Biochemist: The target is a CBS domain-containing protein from an Alphaproteobacteria bacterium.

Target sequence: MRVSELMLRDVTLVPAEDTVQNAARAIADIDTRVILVGAEDRVAGLLTIRDILIRLVAAGLHPTATPVSQVMSSSLFTCTEEDTAEDVAERMAEHRIEQMPVLDAGGRLVGLITRHAAETLLAPSTAP

Starting minibinder: HKLIISKKEYEDTRELYLKLMIKYLRDEKESEYADEEELKRNIKDLKKAFKAFIKFEKEYENQ

The predicted pose of the binder on its target:
Amino acid sequence: MRVSELMLRDVTLVPAEDTVQNAARAIADIDTRVILVGAEDRVAGLLTIRDILIRLVAAGLHPTATPVSQVMSSSLFTCTEEDTAEDVAERMAEHRIEQMPVLDAGGRLVGLITRHAAETLLAPSTAP
Amino acid sequence: HKLIISKKEYEDTRELYLKLMIKYLRDEKESEYADEEELKRNIKDLKKAFKAFIKFEKEYENQ
Repeated sequence: MRVSELMLRDVTLVPAEDTVQNAARAIADIDTRVILVGAEDRVAGLLTIRDILIRLVAAGLHPTATPVSQVMSSSLFTCTEEDTAEDVAERMAEHRIEQMPVLDAGGRLVGLITRHAAETLLAPSTAP
Repeated sequence: HKLIISKKEYEDTRELYLKLMIKYLRDEKESEYADEEELKRNIKDLKKAFKAFIKFEKEYENQ
């Protein structure tokens, strides 16, 4: 199965200049583990709950005064719509990735694949 | 230098921090990748975040 068949298509980008408060609301209000950071369908980074708790809350920074770019993770793994779910699941397991952005040939964000979705096809089933 | 925030902003931020800490614990419980050392580190980091959260509440009370 291809990534395009399993990916979530309705994916929100948060601007890197936005406040952590606004981005954290997006994480808390949407049942997701990550928020993608970027603009105009280009991803600049990821923001996780751990990023916020460690890099903002534990660091004593205020969410209304701290831009997302200060706390986000800018090193990210991506895949394409044409990648196989098996290959993506292997990369996600190797790098301990729960969610991965899906880009088109032009580098534009077109979706998000979850580890659960990618791994569902790797679990053998005897059901009809 | 003290941060001045409204009561509404304080209450919204406090609720958000609590939701994020609870969600973080739930997500760690559901992770199949976490090993014992990573879990210990994550718990230690969560304790630091909680201590900072308590300090945030105290600073608001004193503004």

Structural biologist: Every structure and outcome here comes from computational prediction rather than measurement.

Biochemist: Do Y17->A, Y33->W and F53->S make this a better binder?

Structural biologist: No, a far worse one is predicted. Binder Y17 originally rests on target L56, V57 and P63, while F53 grazes V57. In the binder's loop, Y33 lies against target A93, R96 and R115 and hydrogen-bonds to E119. Losing nonpolar bulk or that hydroxyl could matter, but the variant has no reliable placement to inspect.

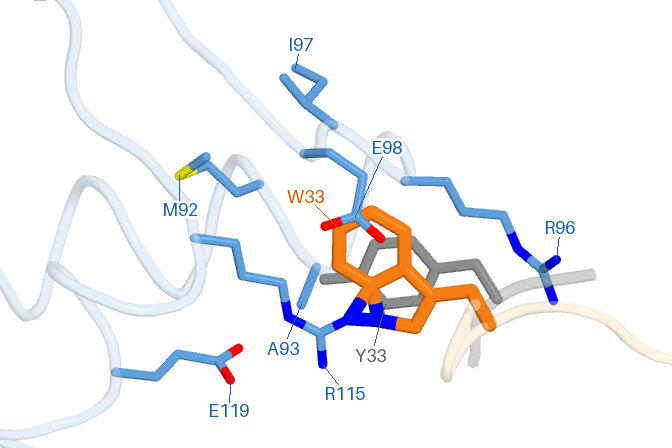
Y33->W beside target A93, R96, R115 and E119, with the old side chain gray, the new orange and target residues blue. In every panel, a dashed line is a polar contact in that particular model; the text counts only contacts that most of the models share.

Biochemist: Can I order L16->S, Y33->W and F56->Q without worrying about losing binding?

Structural biologist: No, predicted binding drops sharply. Binder L16 starts against target A24, and F56 brushes target H62. The new arrangement is again uncertain. Both rounds share Y33->W, but its companions could equally be responsible.

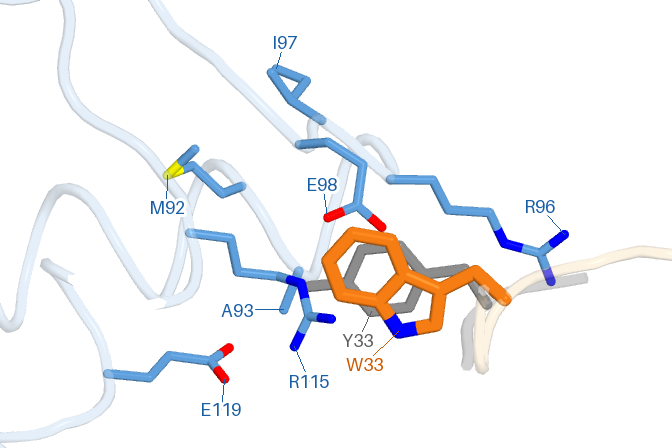
Y33->W among target M92, A93, R96, I97 and E98.

Biochemist: Is Y24->L expected to enhance or reduce affinity?

Structural biologist: It's expected to reduce it. From the binder's first helix, Y24 covers target I49, R50 and L53. The shorter leucine may be unable to span that patch, though its contacts can't be modelled with confidence.

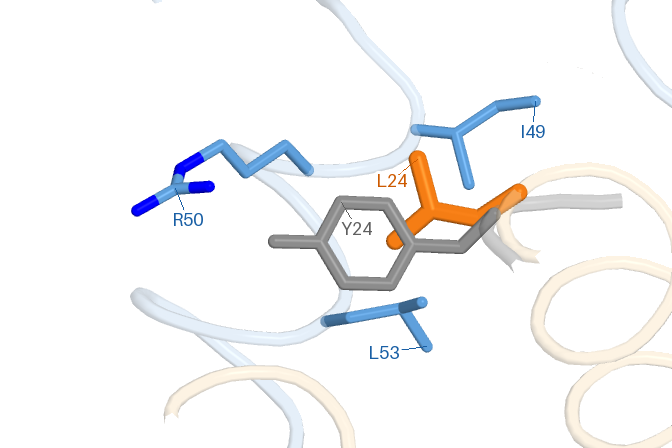
Y24->L beside target I49, R50 and L53.

Biochemist: Are D27->W and A52->W likely to reinforce the interaction?

Structural biologist: No, they're predicted to undermine it badly. Binder D27 hydrogen-bonds through its backbone to target R33, and A52, in the second helix, nestles against target V57 and A58. Tryptophans may crowd these sites, but no dependable pose emerges. The starting design remains the incumbent.

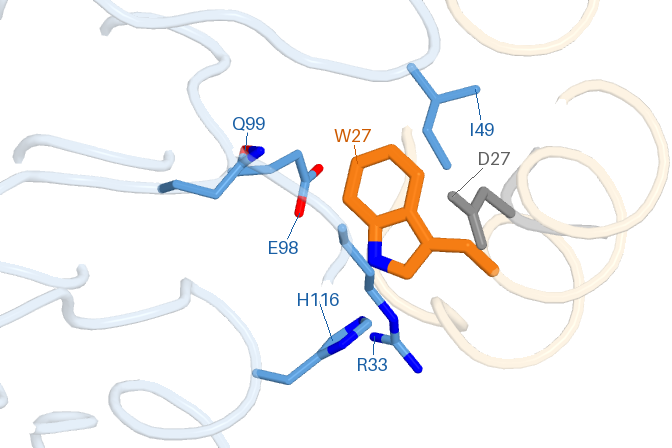
D27->W with target R33, I49 and E98.

Biochemist: Does K48->L make it a better binder?

Structural biologist: Yes, the prediction says so, and this becomes the incumbent. The second-helix lysine skims target A58, and leucine skims both I54 and A58. An uncharged side chain plausibly suits that nonpolar edge, although such light contacts explain little.

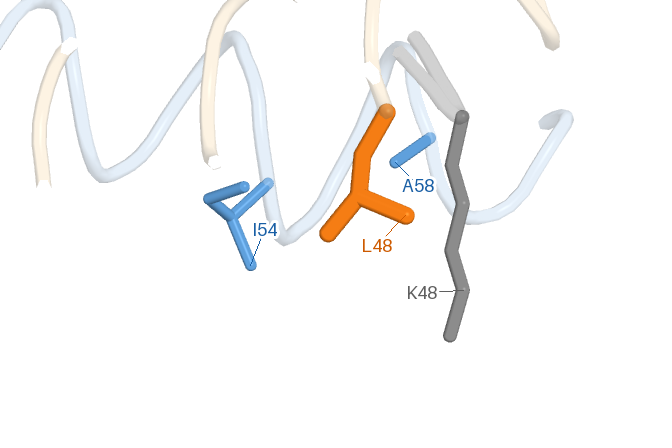
K48->L near target I54 and A58.

Biochemist: Can I order E9->I with E30->T and keep binding?

Structural biologist: No, expect a steep loss. Binder E9, in the first helix, hydrogen-bonds to target H62 and T64, whereas isoleucine cannot and only grazes T64. T30 gives up a faint contact with target R33, and binder D27 loses its backbone bond there. The missing hydrogen bonds may be the cost.

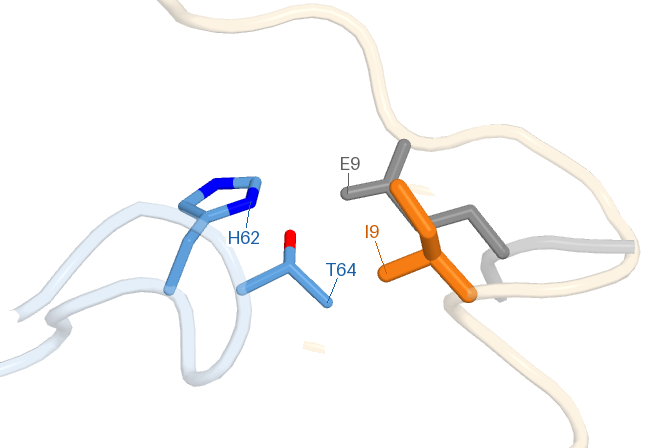
E9->I beside target H62 and T64.

Biochemist: Should Y17->T with A49->G enhance or reduce affinity?

Structural biologist: The pair is expected to reduce it greatly. Threonine gives up the tyrosine's packing against target L56, V57 and P63 and its hydrogen bond to the L61 backbone. Glycine retains little of alanine's contact with target L53, and binder Y24 loses target R50 and L53. Together they seem to leave the hydrophobic patch poorly covered.

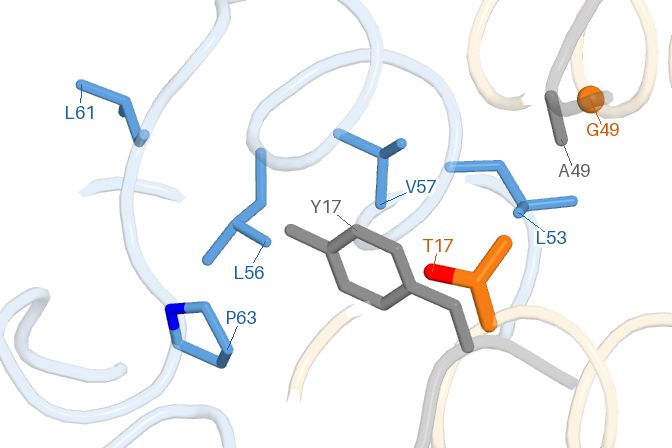
Y17->T and A49->G with target L53, L56, V57, L61 and P63.

Biochemist: Are E38->T and A52->G likely to strengthen the interaction?

Structural biologist: Yes, it's predicted to strengthen, and both join L48 in the incumbent. Binder E38 sits near target E98, so neutral threonine may relieve repulsion. Glycine has less contact than alanine with target V57 and A58, while binder Y33 gains a hydrogen bond to the target's M92 backbone. Neither swap can be credited alone.

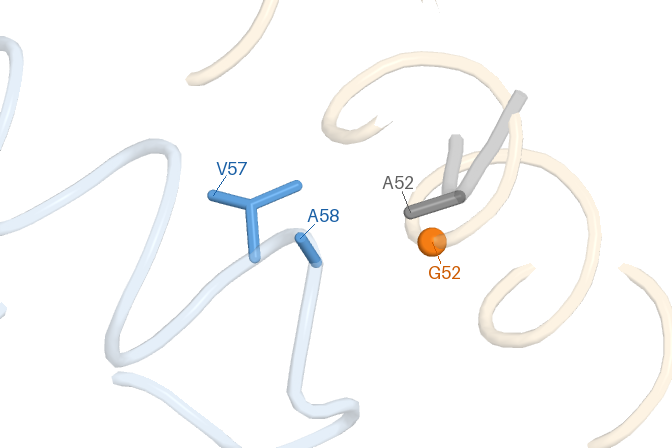
A52->G beside target V57 and A58.

Biochemist: Do L16->F and L48->G improve the binder?

Structural biologist: No, it's predicted to be much worse. Binder L16 lies along target Q21, A24 and R25, whereas phenylalanine meets A24 and I52. Glycine removes L48's current packing against target I54 and may also loosen the binder's second helix.

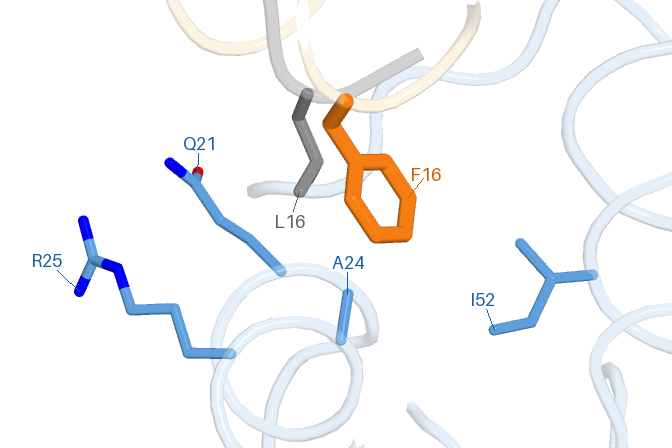
L16->F with target Q21, A24, R25 and I52.

Biochemist: Can I safely order L20->F, M21->W and K23->E?

Structural biologist: No, modelled binding falls a long way. Binder K23 forms a salt bridge with target D31 and a hydrogen bond to the T32 backbone. Glutamate pairs with target R33 instead, and the binder shifts. F20 trades target A24 for L53, W21 finds no lasting partner, and binder Y17 loses target L56 and P63. Charge reversal and extra bulk could each disturb the fit.

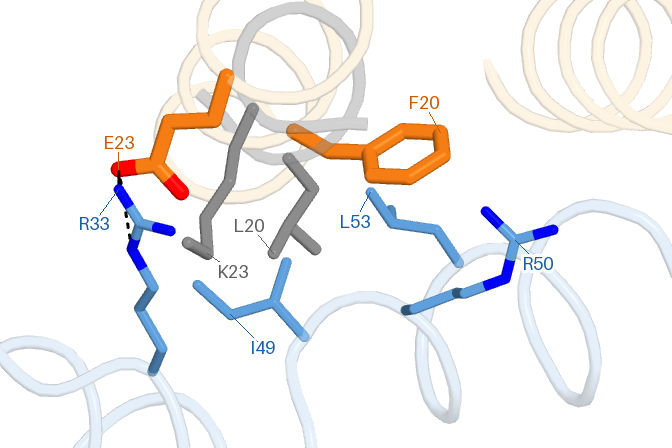
L20->F and K23->E near target R33, I49 and L53, with the old binder overlaid on the new pose.

Biochemist: Is T13->Y expected to raise or lower affinity?

Structural biologist: It's expected to do neither, so the incumbent keeps T13. Both side chains reach target P63 from the first helix. Binder F56 gains contact with target P63, but binder Y17 loses target L56, so gains and losses may cancel.

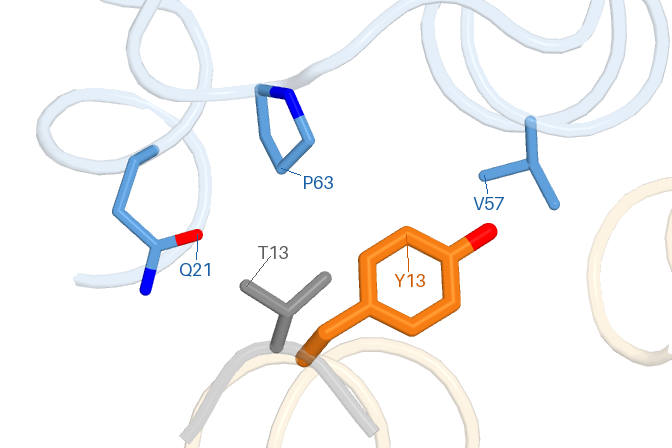
T13->Y with target Q21, V57 and P63.

Biochemist: Is T13->Y together with A49->S and F56->Y likely to reinforce the interaction?

Structural biologist: Yes, reinforcement is predicted, and all three enter the incumbent. Y13 now covers target L56 and V57 as well as P63. S49 adds target V57 to L53, and Y56 settles against target H62 and P63, where phenylalanine only brushes H62. Binder Y17 trades target L56 and P63 for L53. Since Y13 alone is neutral, the gain appears to need at least one companion.

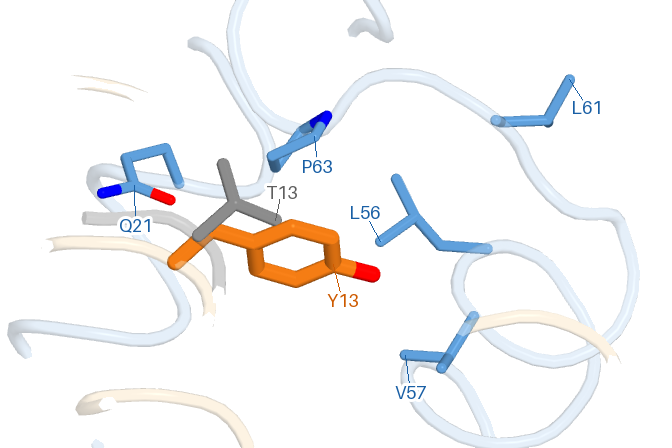
T13->Y with target L56, V57, L61 and P63.

Biochemist: Do L20->W, S31->H and E32->Q give a better binder?

Structural biologist: No, a worse one, by prediction. Binder L20 contacts target I49 and I52, while tryptophan leaves I49 and spreads across A24, A28, I52, L56 and V57. In the binder's loop, H31 loses serine's hydrogen bond to target E98, and Q32 loses the salt bridge to target R115. Those losses may outweigh the broader packing, or the ring itself may fit poorly.

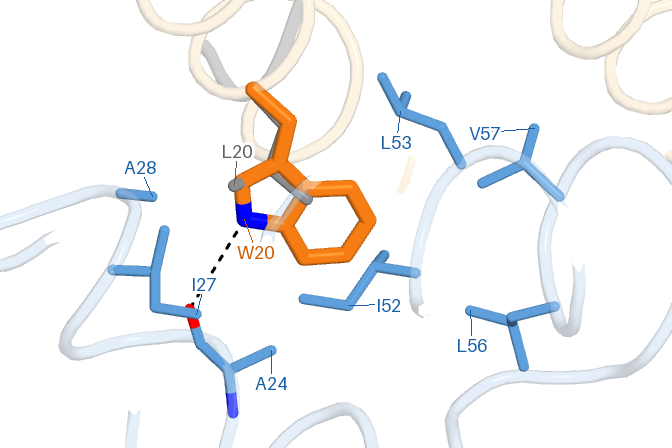
L20->W among target A24, A28, I52, L56 and V57.

Biochemist: Can I order L3->S without sacrificing binding?

Structural biologist: Yes, predicted binding holds steady, though the incumbent keeps L3. This leucine near the binder's N-terminus leans on target H62. Serine hardly reaches it, suggesting that contact is dispensable.

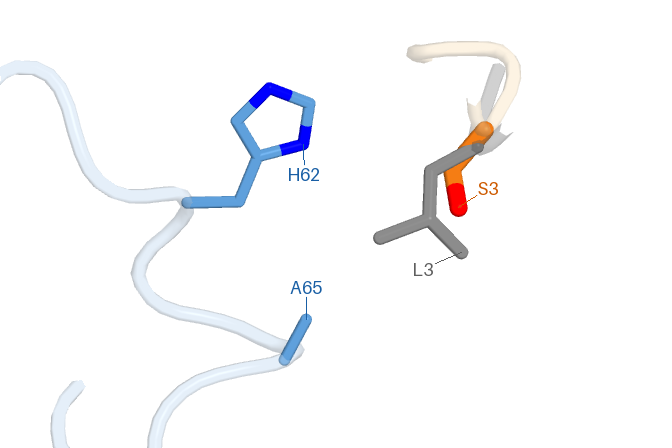
L3->S near target H62 and A65.

Biochemist: Would you expect D12->Y to enhance or reduce affinity?

Structural biologist: I'd expect neither, and D12 stays. On the first helix, aspartate skims target Q21 and R25, while tyrosine rests against Q21. Binder K23 loses its salt bridge to target D31, perhaps offsetting that gain.

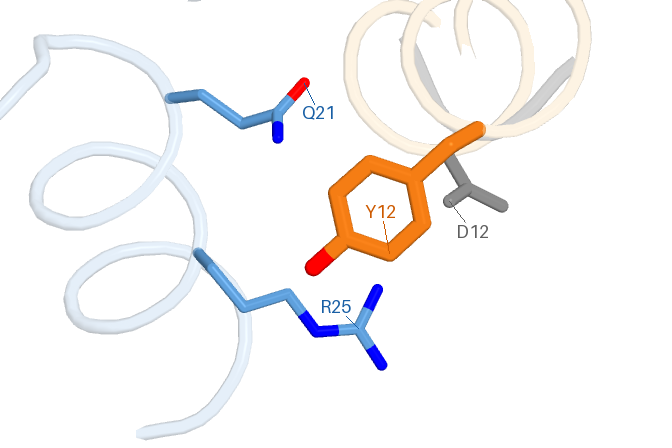
D12->Y beside target Q21 and R25.

Biochemist: Is E59->Y likely to reinforce the interaction?

Structural biologist: No, it's predicted to weaken it. Near the end of the binder's second helix, E59 hydrogen-bonds to target H62, but tyrosine makes no consistent contact. Binder E9 also loses its bond to target T64, so this target loop seems less well held.

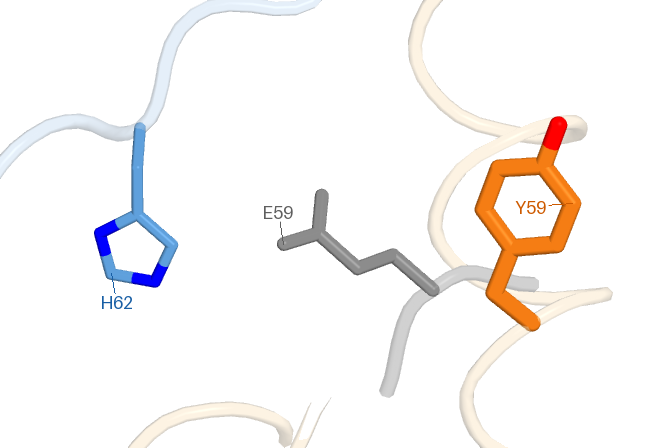
E59->Y beside target H62.

Biochemist: Do I5->L, L20->M and Y56->R make a better binder?

Structural biologist: No, the prediction is far worse. L5 preserves contact with target H62, and M20 keeps target I49 while exchanging I52 for A24. R56 leaves target H62 and P63 to hydrogen-bond with the G60 backbone, and binder E9 again loses target T64. Removing the ring is a plausible cause, but this round doesn't isolate it.

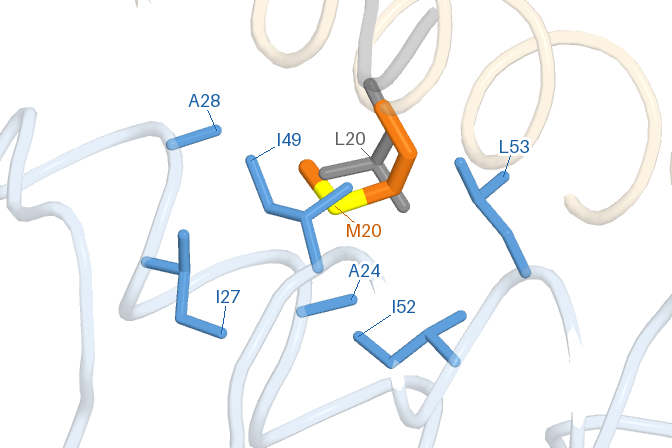
L20->M among target A24, I49, I52 and L53.

Biochemist: Which design comes out best overall?

Structural biologist: The incumbent carrying T13->Y, E38->T, K48->L, A49->S, A52->G and F56->Y. It has a confidently modelled interface and is predicted to bind far better than the start.

Final sequence: HKLIISKKEYEDYRELYLKLMIKYLRDEKESEYADEETLKRNIKDLKLSFKGFIKYEKEYENQ

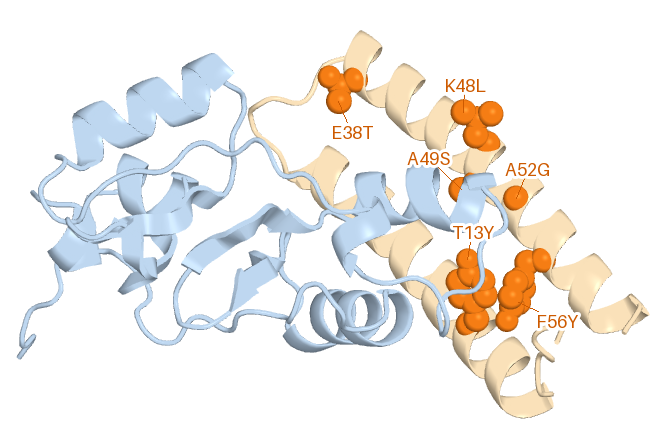
The final complex, with the target pale blue, the binder pale orange and side chains that differ from the start as orange spheres.

Biochemist: What does this target want from a binder?

Structural biologist: The predictions favor covering target I49, I52, L53, L56, V57 and P63 with binder tyrosines at 13, 17, 24 and 56 and leucine at 20. Around them, they favor leucines at 16 and 48, small side chains at 49 and 52, and a neutral residue at 38.

Polar partners border that patch: binder E9 with target T64, E59 with target H62, K23 with target D31, and E32 with target R115. Binder Y33 hydrogen-bonds to the target backbone at M92, A93 and I97.

Single swaps support Y24, L48 and E59 most directly, while binder positions 3 and 12 tolerate the changes tried. With less certainty, since those swaps come in groups, the predictions favor avoiding a small residue at 17, aromatic bulk at 20, an acid at 23, and tryptophan at 33 or 52.